The starting design was an antibody Fv modelled against a cupin domain protein from Pucciniomycotina, annotated as an (S)-ureidoglycine aminohydrolase. Its heavy CDR3 lay along the edge of a target strand, with heavy CDR2 and the light chain on either side. Every structure and outcome here was computed, and real binding may differ.

Target: MPGLELAKDAVHQHKLTTLTATAAIDDVFASDDAVKPISGGVFTVTAGDDLLKYTYHYDELKVILEGTIVLEDADSGNKLEATAGDIINIKKGTTVIFSSPDAGRAFYVGQRKLRDF

Starting design: VH: QVQLQQSGPGLVKPSQTLSLTCGISGDSISIPGMSVNWLRQSPSRGLEWLGRTIVQFEGYNDYAVSMKSRITINPDTSRNQFSLQLNSVTPEDTAVYYCARYLLKGMETLHREEEVWGRGTLVTVSS VL: QSVLTQPPSASGTPGQRVTISCSGSSSNTGGSLVNWYQQVPGKPPKLLIYYDNKRPSGVSDRFSGSKSGTSASLAISGLQSEDEADYYCEAPGSSGSPHVFGGGTKLTVL

Modelled complex:
């Protein structure tokens, strides 16, 4: 169904759920397409030892809104230190270790159904 | 050691509701990064995923398309268990039913068994 | 019908290498990470390979997984009698199911 939806200040207001002690996430909106859905949401990382290691079964674009998020490609060892305004392309099949020296917040869009984590 | 313990009747009459319960011992049902799932297996249909809930995402259920008109999965955090209800059963619903706890897709942990299955419950739908 | 196609049976002799295929489409095996399960008769399925080629702790390195295009493969090297079991591939389905299983392959050790 066509239409527009607004979630006001969702990047700060949407309730997130922890995946680890250092990482929290939730989707805000998703498309209804049965074949090529997209889901967009908010992701935060804080400093600490219980890091999120995640292998993507979908493509994702991520923009850093606040702070710093470090992304390490677990297979190559390549690290990206991303700060506000940086856009990250995470290709399907990549295993990423997420960390932060303090905290970071991002908006993402992944090619998957709502909460298909 | 985490274990899933299934309970429920093994015989259900056609048109009635199949109800099964899965209890979790050795760990909380509300563990971040995990989902609780129901599956079933029969000779004719093989292994089928029926649905899940991610307890941390309040109100979220994800059901197989073929099942969503008849299925309900409910967590009960106070009893550390979750249930399956399948309405309007037919003999085609005869199967071994499994509960399972999965890591969310993509997640890895450094040191723990991520996936745990119950032993299965044979449910026969017959008059 | 399963959207993930496996041969219904496979066989080998002790010490041999056996390969089990799982054929899908760009929307499942080609677009998603494939898992493999082993099921010994009378027991629930057990995760054997995850994310195409990774092994859980406690799974022998005789088991390996690979994927090329829309086809995934499970390889079992140094075949042993206790490897006799049913093997299932699994990936997300196109209809909104996050878990679709192949029809299974019964492995016989001769």
């Amino acid at each position: 169904m066509p239409g527009l939806e607004l979630a006001k200040d969702a990047v700060h207001q949407h309730k997130l759920t922890t995946l680890t002690a250092t990482a929290a996430i939730d989707d805000v909106f998703a498309s209804d397409d049965a074949v090529k859905p997209i889901s967009g949401g908010v992701f935060t990382v804080t400093a600490g030892d219980d890091l999120l290691k995640y292998t993507y079964h979908y493509d994702e674009l991520k923009v850093i809104l606040e702070g710093t998020i470090v992304l390490e490609d677990a297979d190559s060892g390549n690290k990206l230190e991303a700060t506000a305004g940086d856009i990250i392309n995470i290709k399907k099949g990549t295993t990423v270790i997420f960390s932060s020296p303090d905290a970071g917040r991002a908006f993402y869009v992944g090619q998957r159904k709502l909460r298909d984590f | 050691q985490v274990q899933l313990q299934q309970s429920g009747p093994g015989l259900v009459k056609p048109s009635q509701t199949l109800s099964l319960t899965c209890g979790i011992s050795g760990d909380s049902i509300s563990i971040p990064g995990m989902s609780v799932n129901w599956l079933r297996q029969s000779p004719s249909r093989g292994l089928e995923w029926l649905g899940r809930t991610i307890v941390q995402f309040e109100g979220y259920n994800d059901y197989a398309v073929s099942m969503k008109s008849r299925i309900t999965i409910n967590p009960d955090t106070s009893r550390n268990q979750f249930s399956l209800q399948l309405n309007s059963v037919t003999p085609e619903d005869t199967a071994v039913y499994y509960c399972a706890r999965y890591l969310l897709k993509g997640m890895e942990t450094l040191h723990r068994e991520e996936e745990v299955w119950g032993r299965g419950t044979l449910v026969t739908v017959s008059s | 019908q399963s959207v993930l196609t496996q041969p219904p049976s496979a066989s080998g002799t002790p010490g041999q290498r056996v390969t089990i295929s799982c054929s899908g489409s760009s929307s499942n095996t080609g677009g998603s990470l494939v898992n493999w399960y082993q099921q010994v008769p009378g027991k629930p399925p057990k995760l054997l390979i995850y994310y195409d080629n990774k092994r859980p702790s406690g799974v022998s390195d005789r088991f390996s997984g690979s994927k090329s295009g829309t086809s995934a493969s499970l390889a079992i090297s140094g075949l042993q009698s206790e490897d006799e079991a049913d093997y299932y591939c699994e990936a997300p389905g196109s209809s909104g199911s996050p878990h679709v299983f192949g029809g299974g392959t019964k492995l016989t050790v001769l």

Numbering runs sequentially along each chain. Heavy Gly106 and Glu108 made backbone hydrogen bonds with target Thr55 and Lys53, while heavy Lys105 formed a salt bridge with target Asp116. Heavy Phe57 rested against target Thr17, Asp26, Arg115 and Phe117, and light Leu33 against target Thr55 and His57.

In round one, heavy phenylalanine 57 to leucine with light leucine 33 to lysine appeared highly detrimental to predicted binding. The complex could not be placed reliably, leaving no contacts to explain the drop.

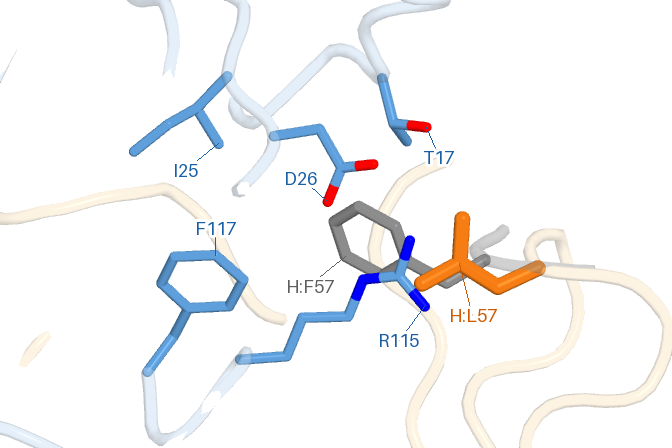
Heavy phenylalanine 57 to leucine on the earlier pose, with the old side chain gray, the new one orange, and target residues including Thr17, Arg115 and Phe117 blue. In every panel, a dashed line is a polar contact in that particular model; the text follows the consensus of the predictions, so the two can differ.

Next, heavy phenylalanine 57 to tryptophan, heavy leucine 104 to glycine and light glycine 31 to serine were weighed against the running best. Predicted binding was far worse. Tryptophan kept most of the old ring's neighbours but lost target Asp26, and serine preserved a backbone bond to target Lys92. Glycine gave up nearly all of Leu104's contact with target Phe117, plausibly leaving that hydrophobic ring underpacked.

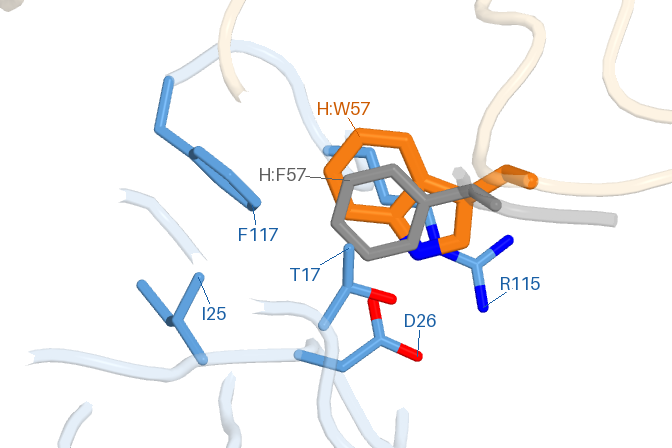
Heavy phenylalanine 57 to tryptophan, with target Thr17, Asp26, Arg115 and Phe117.

Heavy glutamine 56 to proline, heavy leucine 103 to proline and light serine 32 to aspartate were together predicted to enhance affinity. Aspartate made a new contact with target His57, and heavy Arg52 gained a bond to the backbone of target Phe117, although heavy Glu108 lost its salt bridge to target Lys53. Neither proline had much target contact, so any help may have come from stiffening the loops. This became the running best.

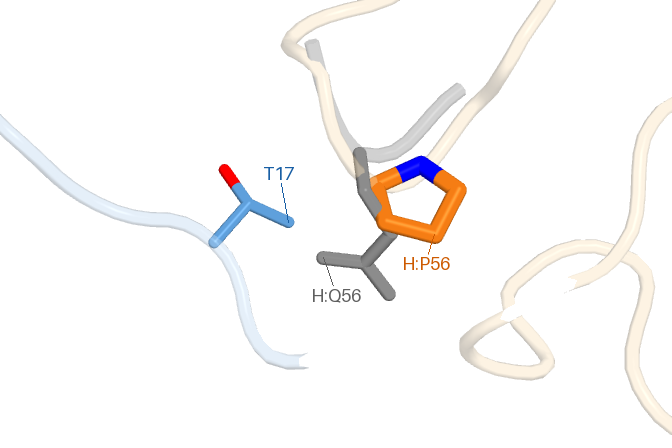
Heavy glutamine 56 to proline, beside target Thr17.

With heavy tyrosine 60 to arginine, light glycine 31 to aspartate and light glycine 96 to leucine, predicted affinity fell. Tyrosine had lain against target Leu114 and Arg115. Arginine paired with target Asp26 but also brought positive charge close to Arg115, a possible repulsion. Light Asp31 lost the bond to target Lys92.

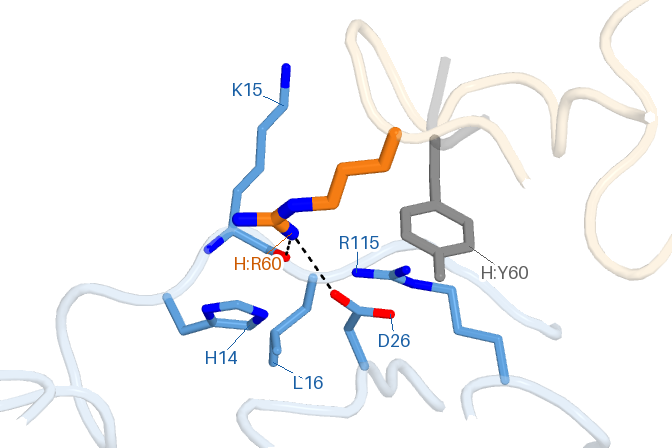
Heavy tyrosine 60 to arginine, with target Lys15, Asp26 and Arg115.

Heavy proline 56 to alanine, heavy leucine 104 to valine and heavy threonine 109 to serine made a weaker predicted binder. Valine still reached target Phe117, but serine, lacking threonine's methyl group, let go of target Lys53. Heavy Arg52 also lost its bond to Phe117, perhaps because the loop loosened without proline.

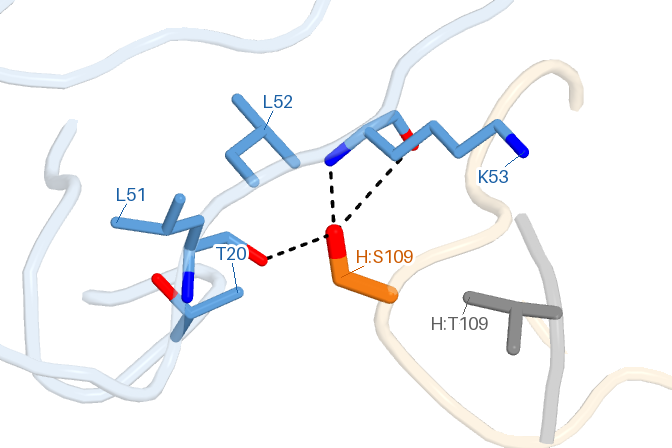
Heavy threonine 109 to serine, near target Leu52 and Lys53.

Heavy tyrosine 60 to aspartate, heavy threonine 109 to leucine and light glycine 96 to aspartate appeared inconsequential for predicted binding, so the running best stayed. Asp60 traded tyrosine's packing for a salt bridge with target Arg115 and a hydrogen bond to target Thr17. These may have offset packing lost at heavy 57 and 109.

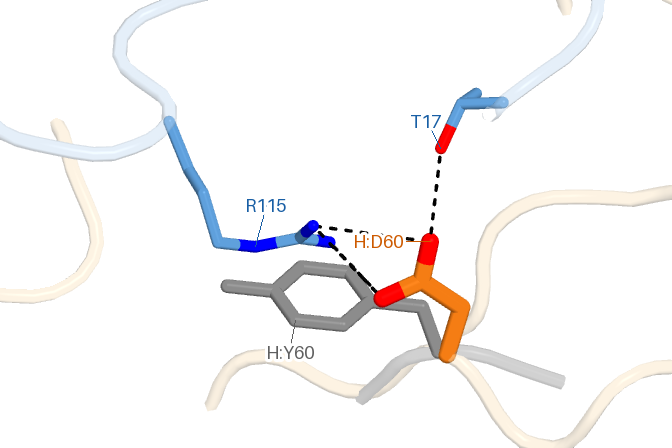
Heavy tyrosine 60 to aspartate, with target Thr17 and Arg115.

Round seven tested heavy proline 32 to lysine, phenylalanine 57 to leucine and glycine 106 to glutamate. Computed binding was far worse. No dependable pose emerged, so the cause was unclear, though glutamate could have crowded the spot where glycine paired with target Thr55.

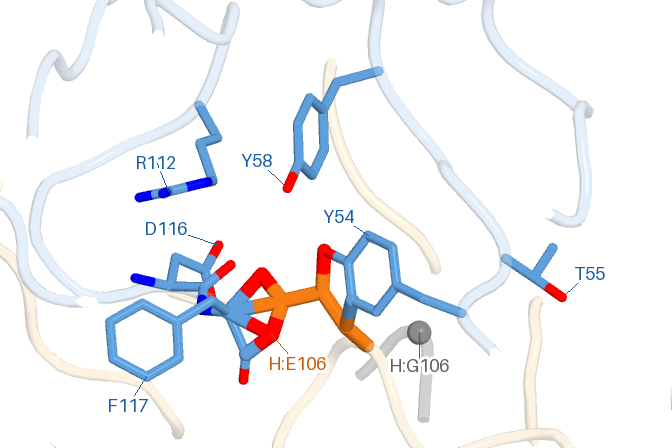
Heavy glycine 106 to glutamate, with target Tyr54, Thr55 and Asp116.

Heavy phenylalanine 57 to leucine, now with light tyrosine 51 to glutamate, was predicted to reduce affinity. Of the phenyl ring's partners, leucine kept only target Thr17, while glutamate abandoned tyrosine's contact with target Thr55. Losing two broad aromatic surfaces probably outweighed the polar contacts gained nearby.

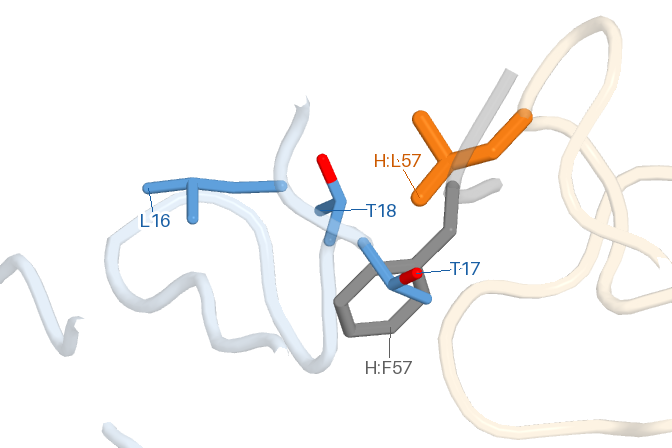
Heavy phenylalanine 57 to leucine, with target Leu16, Thr17 and Thr18.

After heavy glycine 33 to asparagine and light leucine 33 to arginine, predicted affinity was about unchanged, and neither was kept. Arginine left target Thr55 and His57, and heavy CDR3 lost hydrogen bonds to the target strand. A new salt bridge between heavy Arg52 and target Asp116 may have compensated.

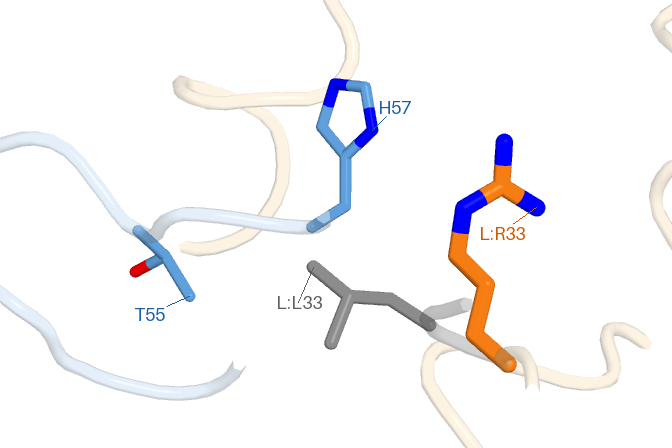
Light leucine 33 to arginine, near target Thr55 and His57.

Heavy glycine 106 to asparagine with light glycine 31 to lysine gave a much weaker predicted binder. Asparagine kept the backbone pairing with target Thr55 and even added contacts, but neighbouring heavy Lys105 lost its bond to target Tyr54, hinting at crowding. Light Lys31 lost the bond to target Lys92, whose positive charge it shared.

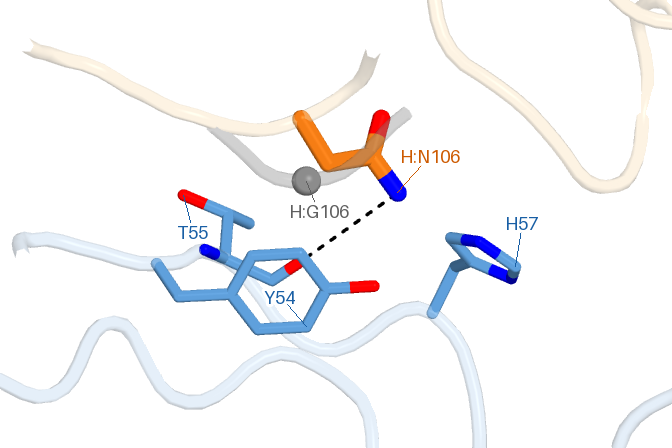
Heavy glycine 106 to asparagine, with target Tyr54, Thr55 and His57.

Light aspartate 32 to glycine and light glycine 96 to aspartate appeared neutral for predicted binding and were set aside. Contact between light 32 and target His57 vanished, and Asp96 only grazed target Lys113. This suggested that Asp32 was not essential to the earlier gain.

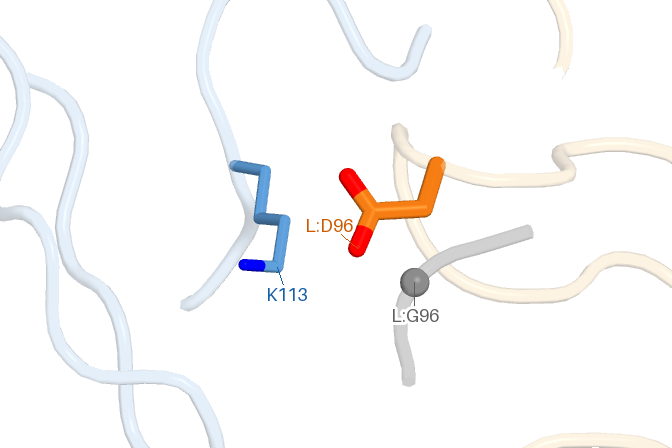
Light glycine 96 to aspartate, near target Lys113.

Heavy isoleucine 54 to methionine with light leucine 33 to phenylalanine was then compared with the running best. Its predicted binding was better, and both mutations were carried forward. Phenylalanine covered target Thr55 and His57 as leucine had, and its flat ring may have fitted the histidine better. Methionine made no lasting target contact, but an indirect contribution remained possible, since heavy Pro32 and Lys105 gained packing on target Thr18 and Asp116, respectively.

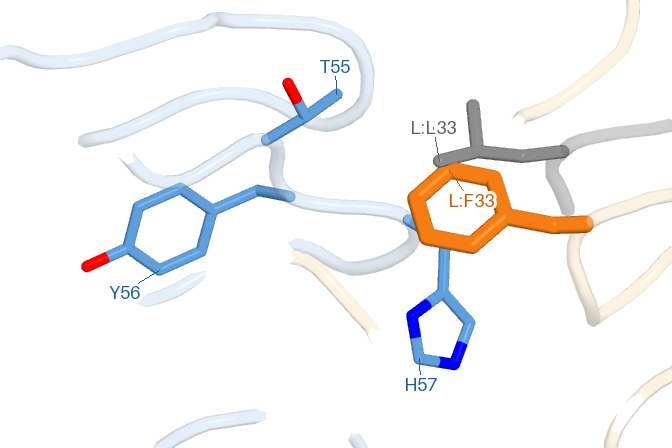
Light leucine 33 to phenylalanine, with target Thr55, Tyr56 and His57.

Heavy phenylalanine 57 to methionine, light aspartate 32 to asparagine and light phenylalanine 33 to tyrosine were predicted to reduce affinity sharply. Phe57 had by now settled against target Thr17, Leu19 and Phe117, and methionine exchanged Leu19 for Arg115. Tyrosine lost target His57, perhaps because its hydroxyl fitted poorly. Asparagine removed a negative charge near target Asp116, but any benefit was apparently swamped.

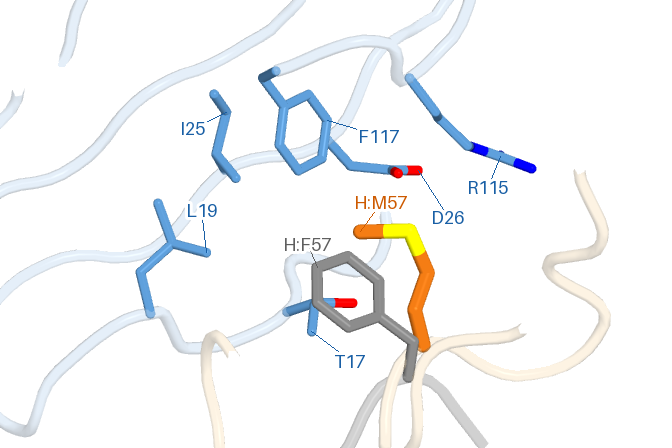
Heavy phenylalanine 57 to methionine, with target Thr17, Leu19, Arg115 and Phe117.

As a result of heavy proline 32 to alanine and heavy glycine 33 to alanine, predicted affinity was lost. Proline's packing on target Thr18 became a glancing contact, and heavy Arg52 and Lys105 lost contacts with target Phe117. Reshaping CDR1 may have shifted the neighbouring loops.

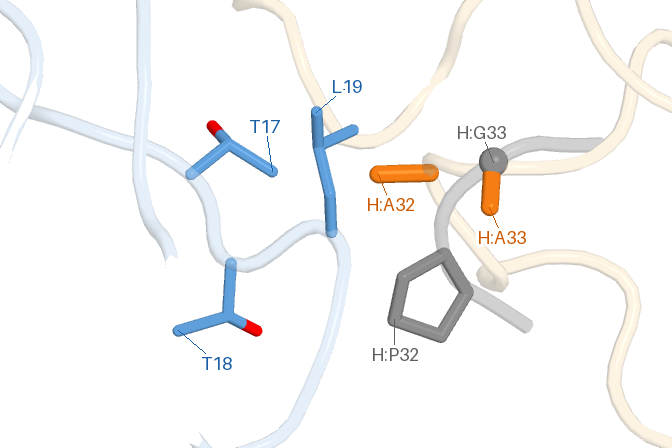
Heavy proline 32 and glycine 33 to alanine, with target Thr17, Thr18 and Leu19.

Heavy proline 56 to glutamine, heavy lysine 105 to asparagine and light serine 95 to tryptophan yielded a weaker predicted binder. Glutamine regained target Thr17, and tryptophan moved from serine's partner, target Arg115, to Pro37, Gln111 and Arg112. Asparagine hydrogen bonded to target His57 but, being short and neutral, lost the salt bridge to Asp116, a likely cost.

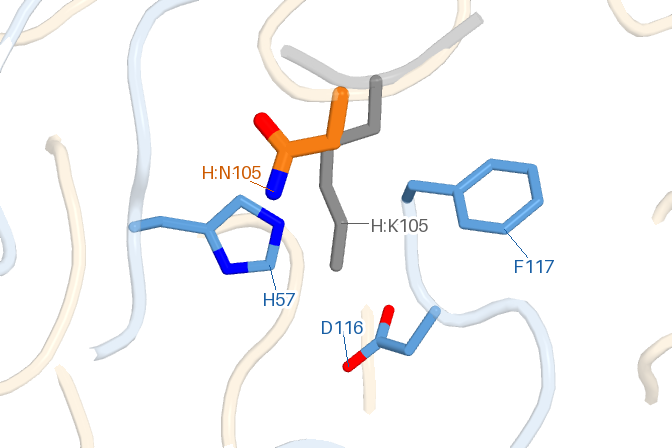
Heavy lysine 105 to asparagine, with target His57, Asp116 and Phe117.

Heavy arginine 52 to tryptophan, heavy phenylalanine 57 to glycine and light serine 97 to arginine appeared strongly detrimental to predicted binding. The antibody shifted on the target. Tryptophan lost arginine's bond to target Phe117, glycine lost all the ring's packing, and Arg97 sat near the like-charged target Lys92.

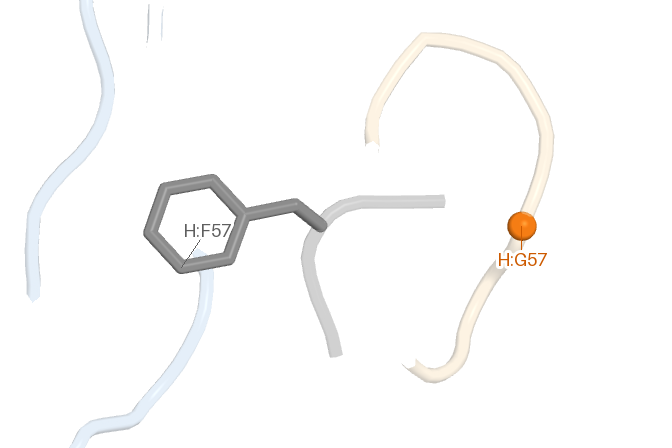
Heavy phenylalanine 57 to glycine, with no target residue close enough to be drawn.

The best design overall came from round twelve. It carried heavy Met54, Pro56 and Pro103 with light Asp32 and Phe33, had a confidently modelled interface, and was predicted to bind far better than the start.

Final design: VH: QVQLQQSGPGLVKPSQTLSLTCGISGDSISIPGMSVNWLRQSPSRGLEWLGRTMVPFEGYNDYAVSMKSRITINPDTSRNQFSLQLNSVTPEDTAVYYCARYPLKGMETLHREEEVWGRGTLVTVSS VL: QSVLTQPPSASGTPGQRVTISCSGSSSNTGGDFVNWYQQVPGKPPKLLIYYDNKRPSGVSDRFSGSKSGTSASLAISGLQSEDEADYYCEAPGSSGSPHVFGGGTKLTVL

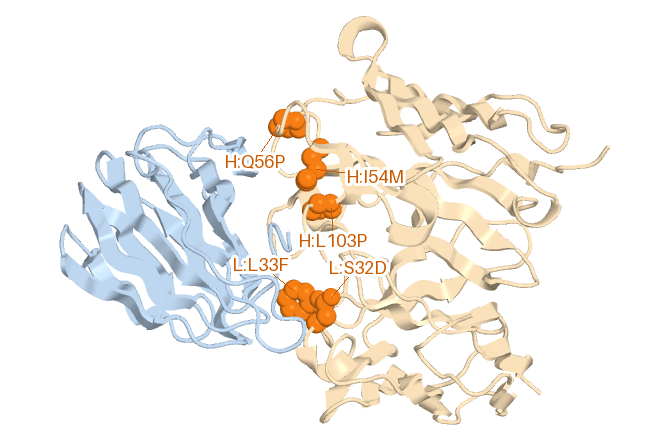
The final complex, with the target pale blue, the binder pale orange and the changed side chains as orange spheres.

Since mutations always came in groups, the preferences at single positions remain inferences. The predictions favored a heavy CDR3 paired along target Lys53 to Thr55, with glycine at 106, lysine at 105 for target Asp116, and hydrophobic Leu104 and Met107 against target Phe117 and Leu19, respectively. They favored phenylalanine at heavy 57, where every variant with a replacement fared worse, supported by heavy Arg52 and prolines at heavy 32 and 56. On the light chain, they favored Phe33 and Tyr51 over the target's Thr55 and His57 patch, and glycine at 31. Heavy 60 appeared to accept tyrosine or aspartate beside target Arg115. The things to avoid were stripping packing from target Phe117, adding bulk at heavy 106, and placing positive charge near target Arg115 or Lys92.